A phenylalanine on a loop, with a leucine beside it, was the landmark of the site we'll look at today. It belonged to our target, a DUF2141 domain-containing protein from Treponema. Every structure and binding effect I describe was inferred by computation, and none was measured.

Here was the target: MKKIIFIFTILLTVFTGLYSEETGPEFEVTLNITNIETIEGKLFLSIYQDAQSFKKKEPLKTVSVQVDGKEMTITEKLPQGEYVFFVYQDINKNDKLDRNFLGMPKEPVGYGNHKGGRPGGFNKLKIEIKENKSVDIKLFKI

And here was the starting helical minibinder: SKSPEELKKEEEELEKIEKDEEEIDKYIEELRERLRKKREENPNAGKNEDDPDYLNAKWTLVFFEEKYAEFKKDPVYEPVLPEMERLIDKLKKI

Modelled complex:
Amino acid sequence: MKKIIFIFTILLTVFTGLYSEETGPEFEVTLNITNIETIEGKLFLSIYQDAQSFKKKEPLKTVSVQVDGKEMTITEKLPQGEYVFFVYQDINKNDKLDRNFLGMPKEPVGYGNHKGGRPGGFNKLKIEIKENKSVDIKLFKI
Amino acid sequence: SKSPEELKKEEEELEKIEKDEEEIDKYIEELRERLRKKREENPNAGKNEDDPDYLNAKWTLVFFEEKYAEFKKDPVYEPVLPEMERLIDKLKKI
């Protein structure tokens, strides 16, 4: 079977560049999402800036893209900082991550800097961004 | 005595748990089959502790044991405990 790999390029348009000096330099973060076993629905990327927001599930930024391959790339620009990157695949298109009675995700999920097993908190998963960086996120289903 | 609304909510919650248990049983069987195939196809594969499916099974077991301990404290959940125990045993054998 021929695999058709579509690379989505998200064009970021900065409208108010005249007064964006306060944010400092931004770095391009390339998120490589792999192990997408079902080519359906959307990926939702959530980016967290600190432990409190991560615990409360209040992301700094959320991006969604249609799933069209077994591997996908999302490109984002972020100022220097420490971040947690979380992805889930919304297969049933209800725009949320469904969980069972155990609190386990019912759909594939992945974290940047995840080494397997229980992901842990912000301090375990955080990635420092101080230059352009590539982040690998392998989806798994619980 | 409990109100009709409270009884209905309890019944609906138990039904949802029972449906989740069926889905989790299917998930556990899928993990077992993937691990079986990996062990057959790659006899020199890494240790089980490095395999994502093995780690996910053990992570699932932690969720179950924590929730089981919580549910044992409340008689409402007694009907779902036997299936939880069966699934915990299946996970321990992985």

Residues numbered 99 and above belonged to the target, including that pair, F101 and L102; all lower numbers were the binder's. Each variant was made from the best design so far, which I'll call the parent sequence.

We began with I17→W, in the first helix, where isoleucine rested against target F101. Predicted binding was weaker, and no reliable pose emerged. Perhaps tryptophan was too bulky for that spot.

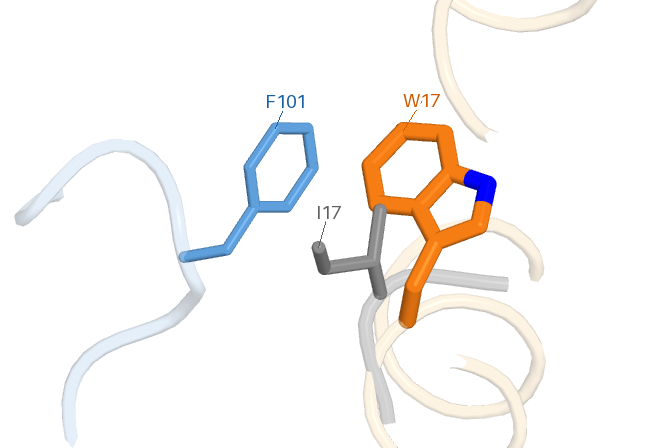
I17→W is overlaid on the earlier pose, with the old side chain gray, the new one orange and target F101 blue. These views use one predicted model apiece and draw its polar contacts as dashes; only those that persist from model to model count as bonds in the text.

F64→K replaced a second-helix ring that touched L102. The mutation was predicted to be neutral. Lysine still reached L102, presumably with its hydrocarbon stem, so the ring seemed dispensable.

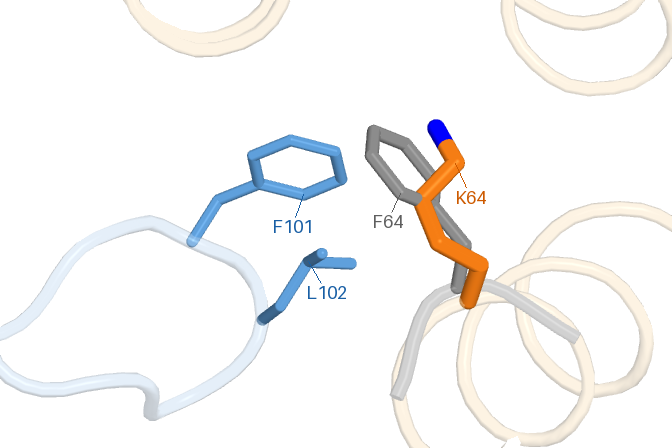
F64→K is shown with target F101 and L102.

Next came K16→H/Y27→D/W59→L/F64→L. K16 had grazed R99 through F101, Y27 lay against K141 and I142, W59 covered G117 through P119 plus F140 and I142, and F64 met L102. Predicted binding hardly changed. H16 made no lasting contact, D27 formed a salt bridge with K141, L59 kept only R118, and L64 kept L102. The bridge may have offset the lost packing.

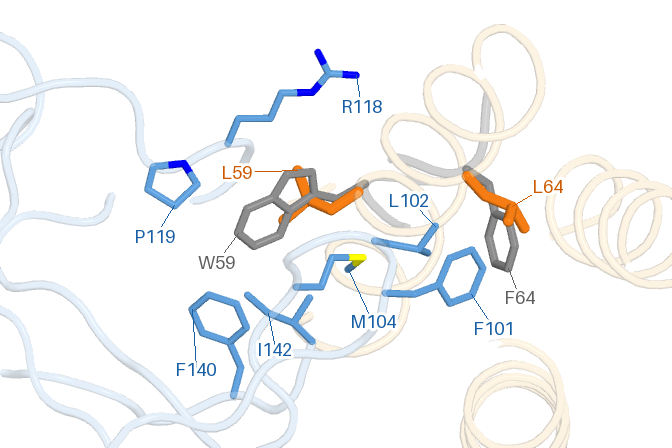
W59→L/F64→L is shown near target L102, R118 and F140.

What about F64→L alone, at that same L102 contact? It was predicted to be neutral. Leucine maintained the contact, although neighbouring F63 let go of L102 and M104.

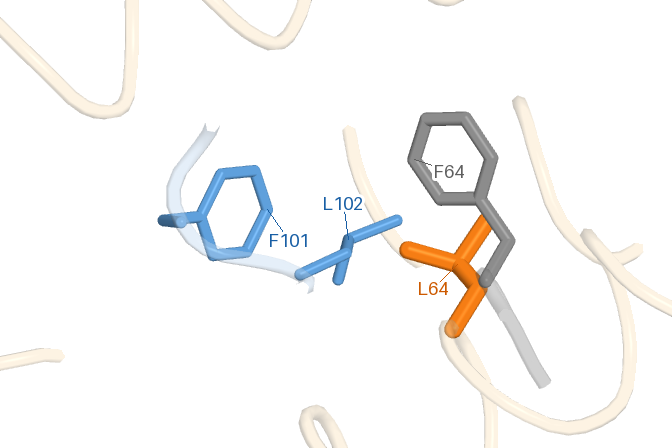
F64→L appears beside target F101 and L102.

D20→E lengthened an acid that touched N100 and F101, hydrogen-bonded to the F101 backbone and paired with K106. Predicted binding was stronger, and this became the parent sequence. Glutamate kept all those interactions, while F63 gained G103 and E23 lost its bridge to K106. The extra methylene may have allowed a more comfortable geometry, though the contacts alone didn't explain the gain.

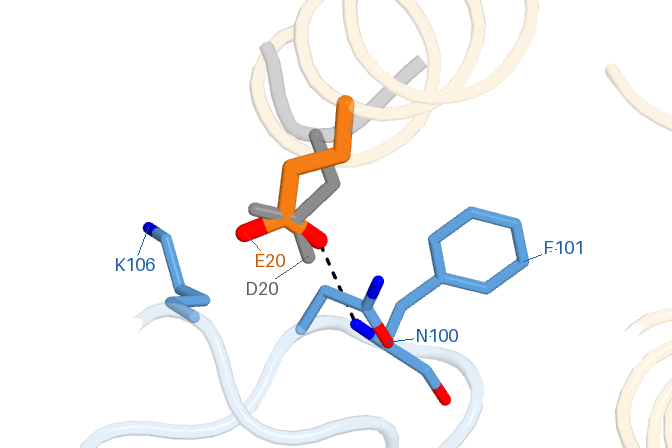
D20→E is shown with target N100, F101 and K106.

In I17→Y/Y27→L/T60→E/F71→M, the old residues at 17 and 71 had touched F101, Y27 had touched I142, and T60 had touched M104. The set was predicted to be deleterious. Y17 and M71 still met F101, L27 only brushed K141 and I142, and E60 lay against M104 and I142. E20 lost its K106 bridge. That loss, or a charge placed between greasy side chains, could have been the cost.

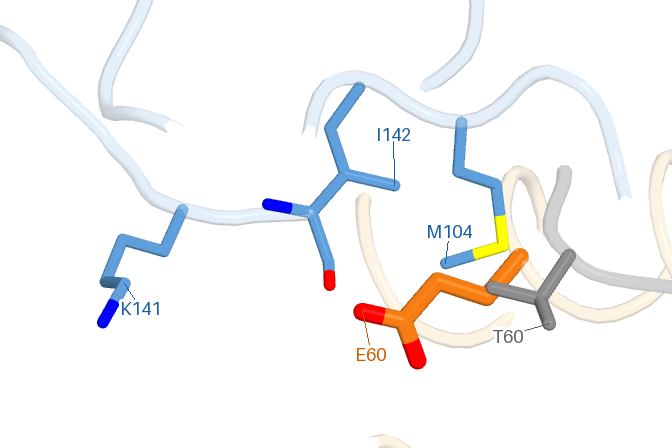
T60→E appears with target M104, K141 and I142.

F71→Y added a hydroxyl to a ring contacting F101. Predicted binding stayed about level. Tyrosine preserved the contact, suggesting room for the hydroxyl but little use for it.

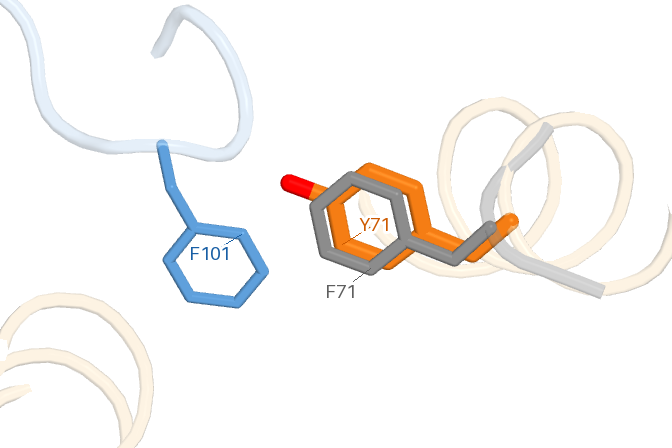
F71→Y is shown beside target F101.

E21→Q removed the charge from another neighbour of F101. This was predicted to be neutral, and the parent sequence kept E21. Glutamine also leaned on F101, so that contact probably didn't need a charge.

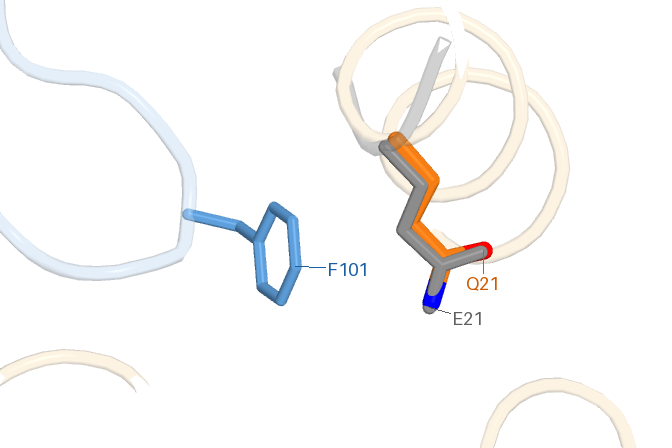
E21→Q is shown beside target F101.

Now consider I17→T/E20→M/Y27→F/F63→L. I17 had touched F101, E20 had bonded to the F101 backbone and K106, Y27 had met I142, and F63 had spanned L102 through M104. Predicted binding was much weaker, with no dependable pose to inspect. Methionine's inability to make glutamate's polar bonds was one plausible cause.

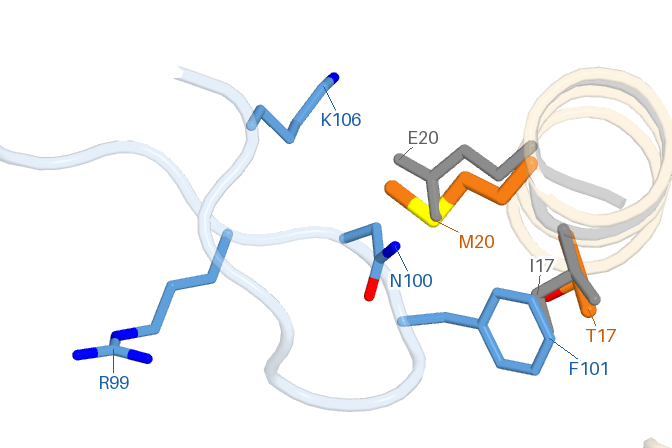
E20→M/I17→T is overlaid on the earlier pose near target N100, F101 and K106.

E20→R/E21→K/L55→V/M84→H changed the K106 partner, the F101 contacts at 21 and 84, and a leucine resting on G116. It was predicted to be strongly deleterious, and the binder couldn't be placed with confidence. Turning two acids into bases may have repelled target K106 and R99.

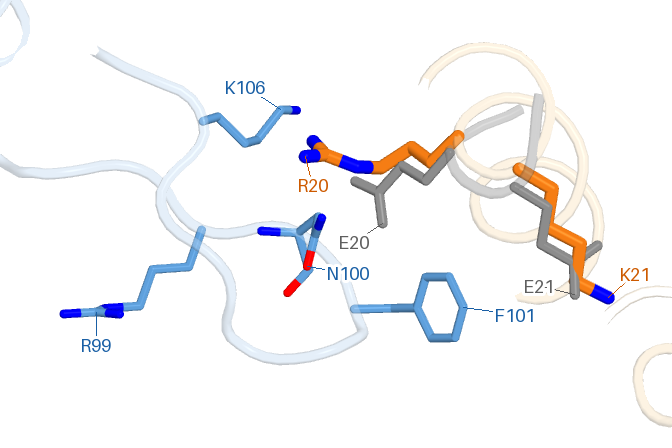
E20→R/E21→K is overlaid on the earlier pose near target R99, F101 and K106.

M84→V altered the methionine that reached F101 from the third helix. Predicted binding weakened. Valine made no sustained target contact, and F63 lost G103. The short, branched side chain probably couldn't span the distance to F101.

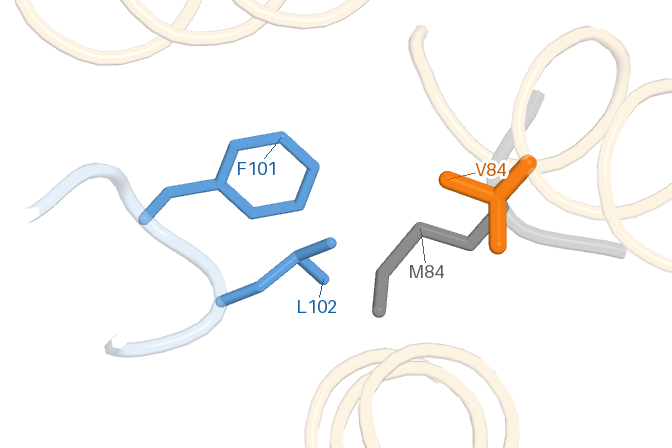
M84→V appears with target F101 and L102.

Then came E20→Q/N56→V/W59→T/E66→D. E20 had paired with K106, N56 had hydrogen-bonded to the G117 backbone, W59 had covered the patch around P119, and E66 had skimmed R118. This variant's predicted binding was weaker. Q20 kept its backbone bond but lost the bridge, V56 traded its hydrogen bond for contact with I142, and T59 scarcely reached G117 and I142. A new bridge from D66 to R118 apparently couldn't compensate.

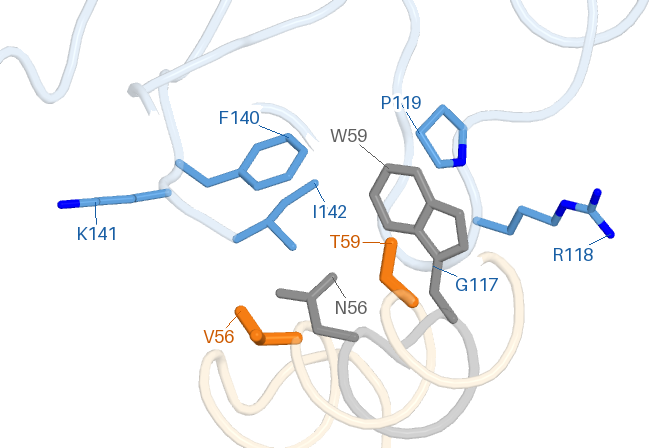
W59→T/N56→V is shown near target G117, P119 and I142.

E20→L/E21→D/Y27→Q/F64→S replaced residues that engaged K106 and the F101 backbone, F101, I142 and L102, respectively. Predicted binding fell sharply, leaving no trustworthy pose. Leucine at 20 offered neither a charge nor a side-chain hydrogen bond, a likely liability, though the other mutations may have contributed.

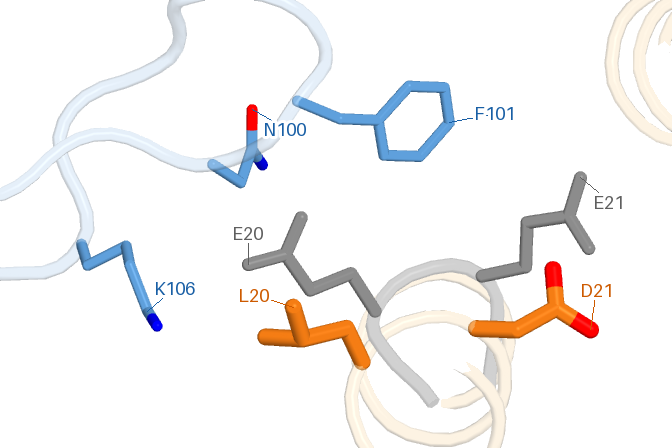
E20→L/E21→D is overlaid on the earlier pose near target N100, F101 and K106.

All four residues changed in E20→D/E21→V/F71→I/M84→Q had touched F101. Together, the mutations were predicted to be deleterious. D20 held the backbone bond without the K106 bridge, V21 fell out of steady contact, and I71 and Q84 still met F101. Undoing the earlier gain at 20 probably accounted for some of the loss.

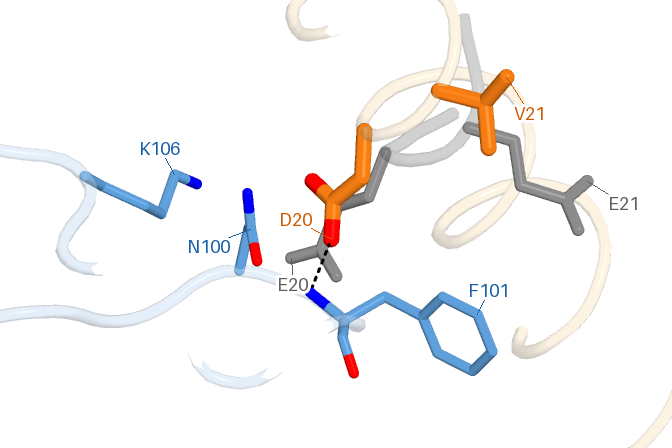
E20→D/E21→V appears with target N100, F101 and K106.

With Y27→V/L55→H/K67→F/M84→W, the original contacts were Y27 to I142, L55 to G116, K67 to F101 and L102, and M84 to F101. Predicted binding was far weaker, and the pose was uncertain. Two new aromatic side chains might have crowded the space around F101.

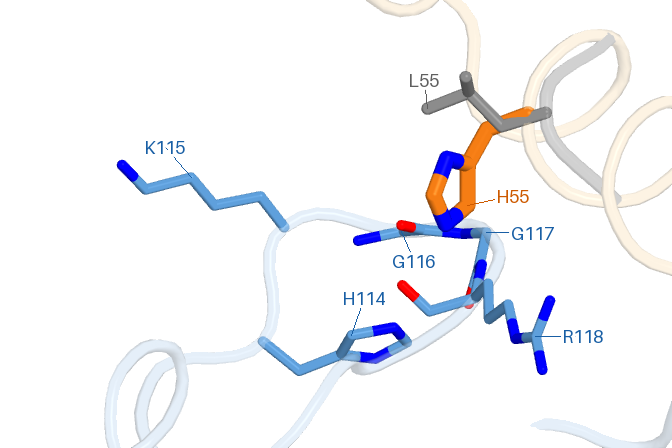
L55→H is overlaid on the earlier pose near target K115, G116 and G117.

Take E21→Q/V62→E/F63→M/F64→L. E21 had touched F101, V62 had grazed R118, F63 had spanned L102 through M104, and F64 had met L102. Predicted binding was much stronger, and all four mutations entered the parent sequence. E62 formed a salt bridge with R118, M63 lay against L102 and M104, and Q21 and L64 kept their partners. Elsewhere, D50 paired with K115, and W59 exchanged I142 for M104 and P105.

Because the mutations at 21 and 64 had each looked neutral alone, those at 62 and 63 were the likelier contributors, though neither was isolated. An acid plausibly suited this basic loop, and flexible methionine may have let W59 settle differently.

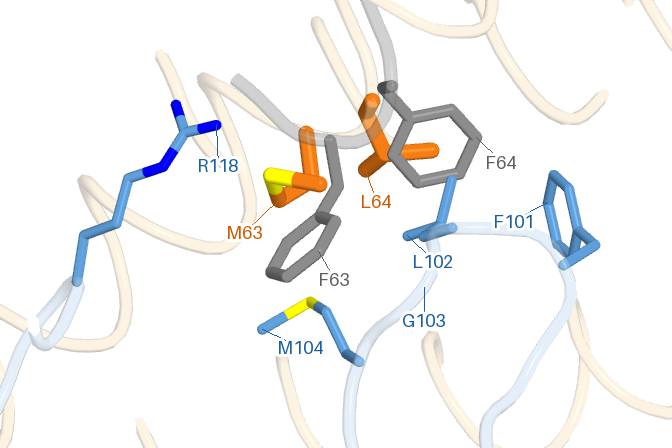
F63→M/F64→L is shown with target L102, M104 and R118.

E20→Q/Q21→M/N56→H/W59→N changed the K106 partner, an F101 contact, the hydrogen bond to G117 and the broadly packed tryptophan. The combination was predicted to be strongly deleterious. Q20 lost the bridge, N59 touched only R118, and M84 left F101. M21 kept F101, H56 kept the G117 bond while adding packing, and M63 gained G103. The missing charge and ring probably outweighed those additions.

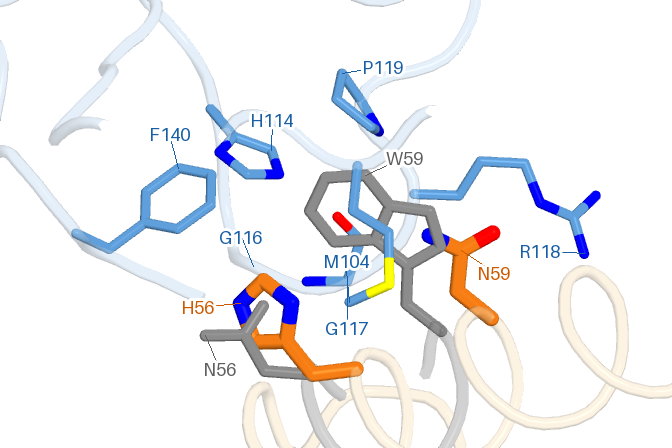
W59→N/N56→H appears near target G117, R118 and F140.

In I17→R/Y27→T/K67→I/F71→N, three of the old residues had surrounded F101, with K67 also touching L102, while Y27 had met I142. Predicted binding was much weaker. The binder shifted: R17 and T27 kept their partners, but I67 moved to G103 and M104, and N71 disengaged. Despite new contacts elsewhere, D50 lost its K115 bridge and N56 its G117 bond. A more polar lining around F101 may have unsettled the whole interface.

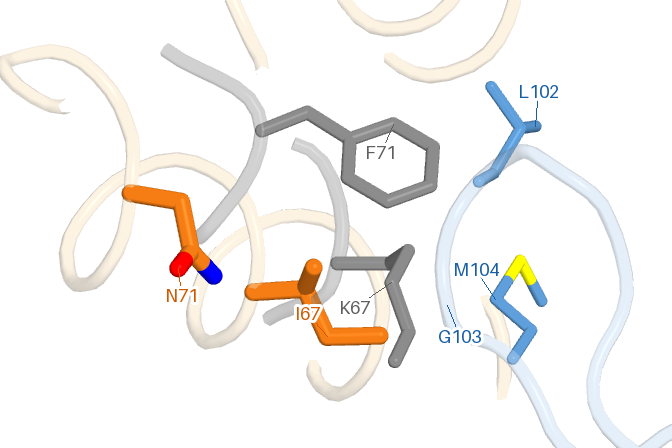
K67→I/F71→N is shown near target L102, G103 and M104, with the old binder overlaid on the new pose.

So the best design carried D20→E/E21→Q/V62→E/F63→M/F64→L, with a confidently modelled interface and much stronger predicted binding than the start.

Its sequence was: SKSPEELKKEEEELEKIEKEQEEIDKYIEELRERLRKKREENPNAGKNEDDPDYLNAKWTLEMLEEKYAEFKKDPVYEPVLPEMERLIDKLKKI

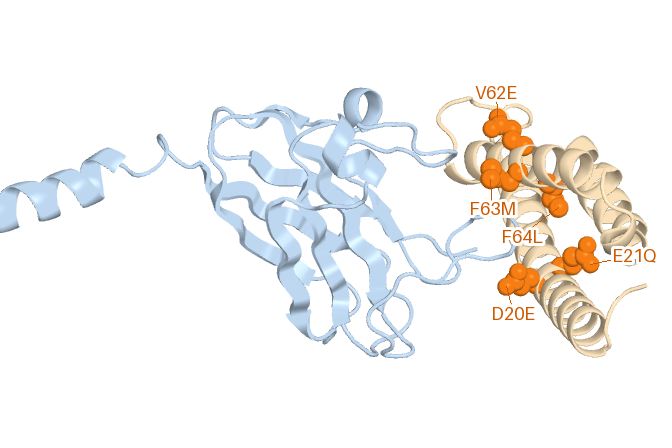
The final complex is shown with the target pale blue, the binder pale orange and the mutated side chains as orange spheres.

What did this target want? The predictions favored a largely hydrophobic cradle for F101 and L102, built from binder I17, I24, M63, L64, F71, a long side chain at 84 and, presumably, the stem of K67. They favored glutamate at 20, reaching both the F101 backbone and K106. Along the target's basic loop, the best model had acids at 50, 62 and 66 facing K115 and R118, N56 bonded to G117, and a broad ring at 59, although leucine there was tolerated in one combination. Position 64 was permissive, 21 accepted glutamine, and 71 accepted tyrosine.

The predictions argued against tryptophan at 17 and valine at 84. Less directly, since the evidence came from combined mutations, they also argued against removing the acid at 20, putting small polar residues at 59, and making the cradle around F101 more crowded or more polar.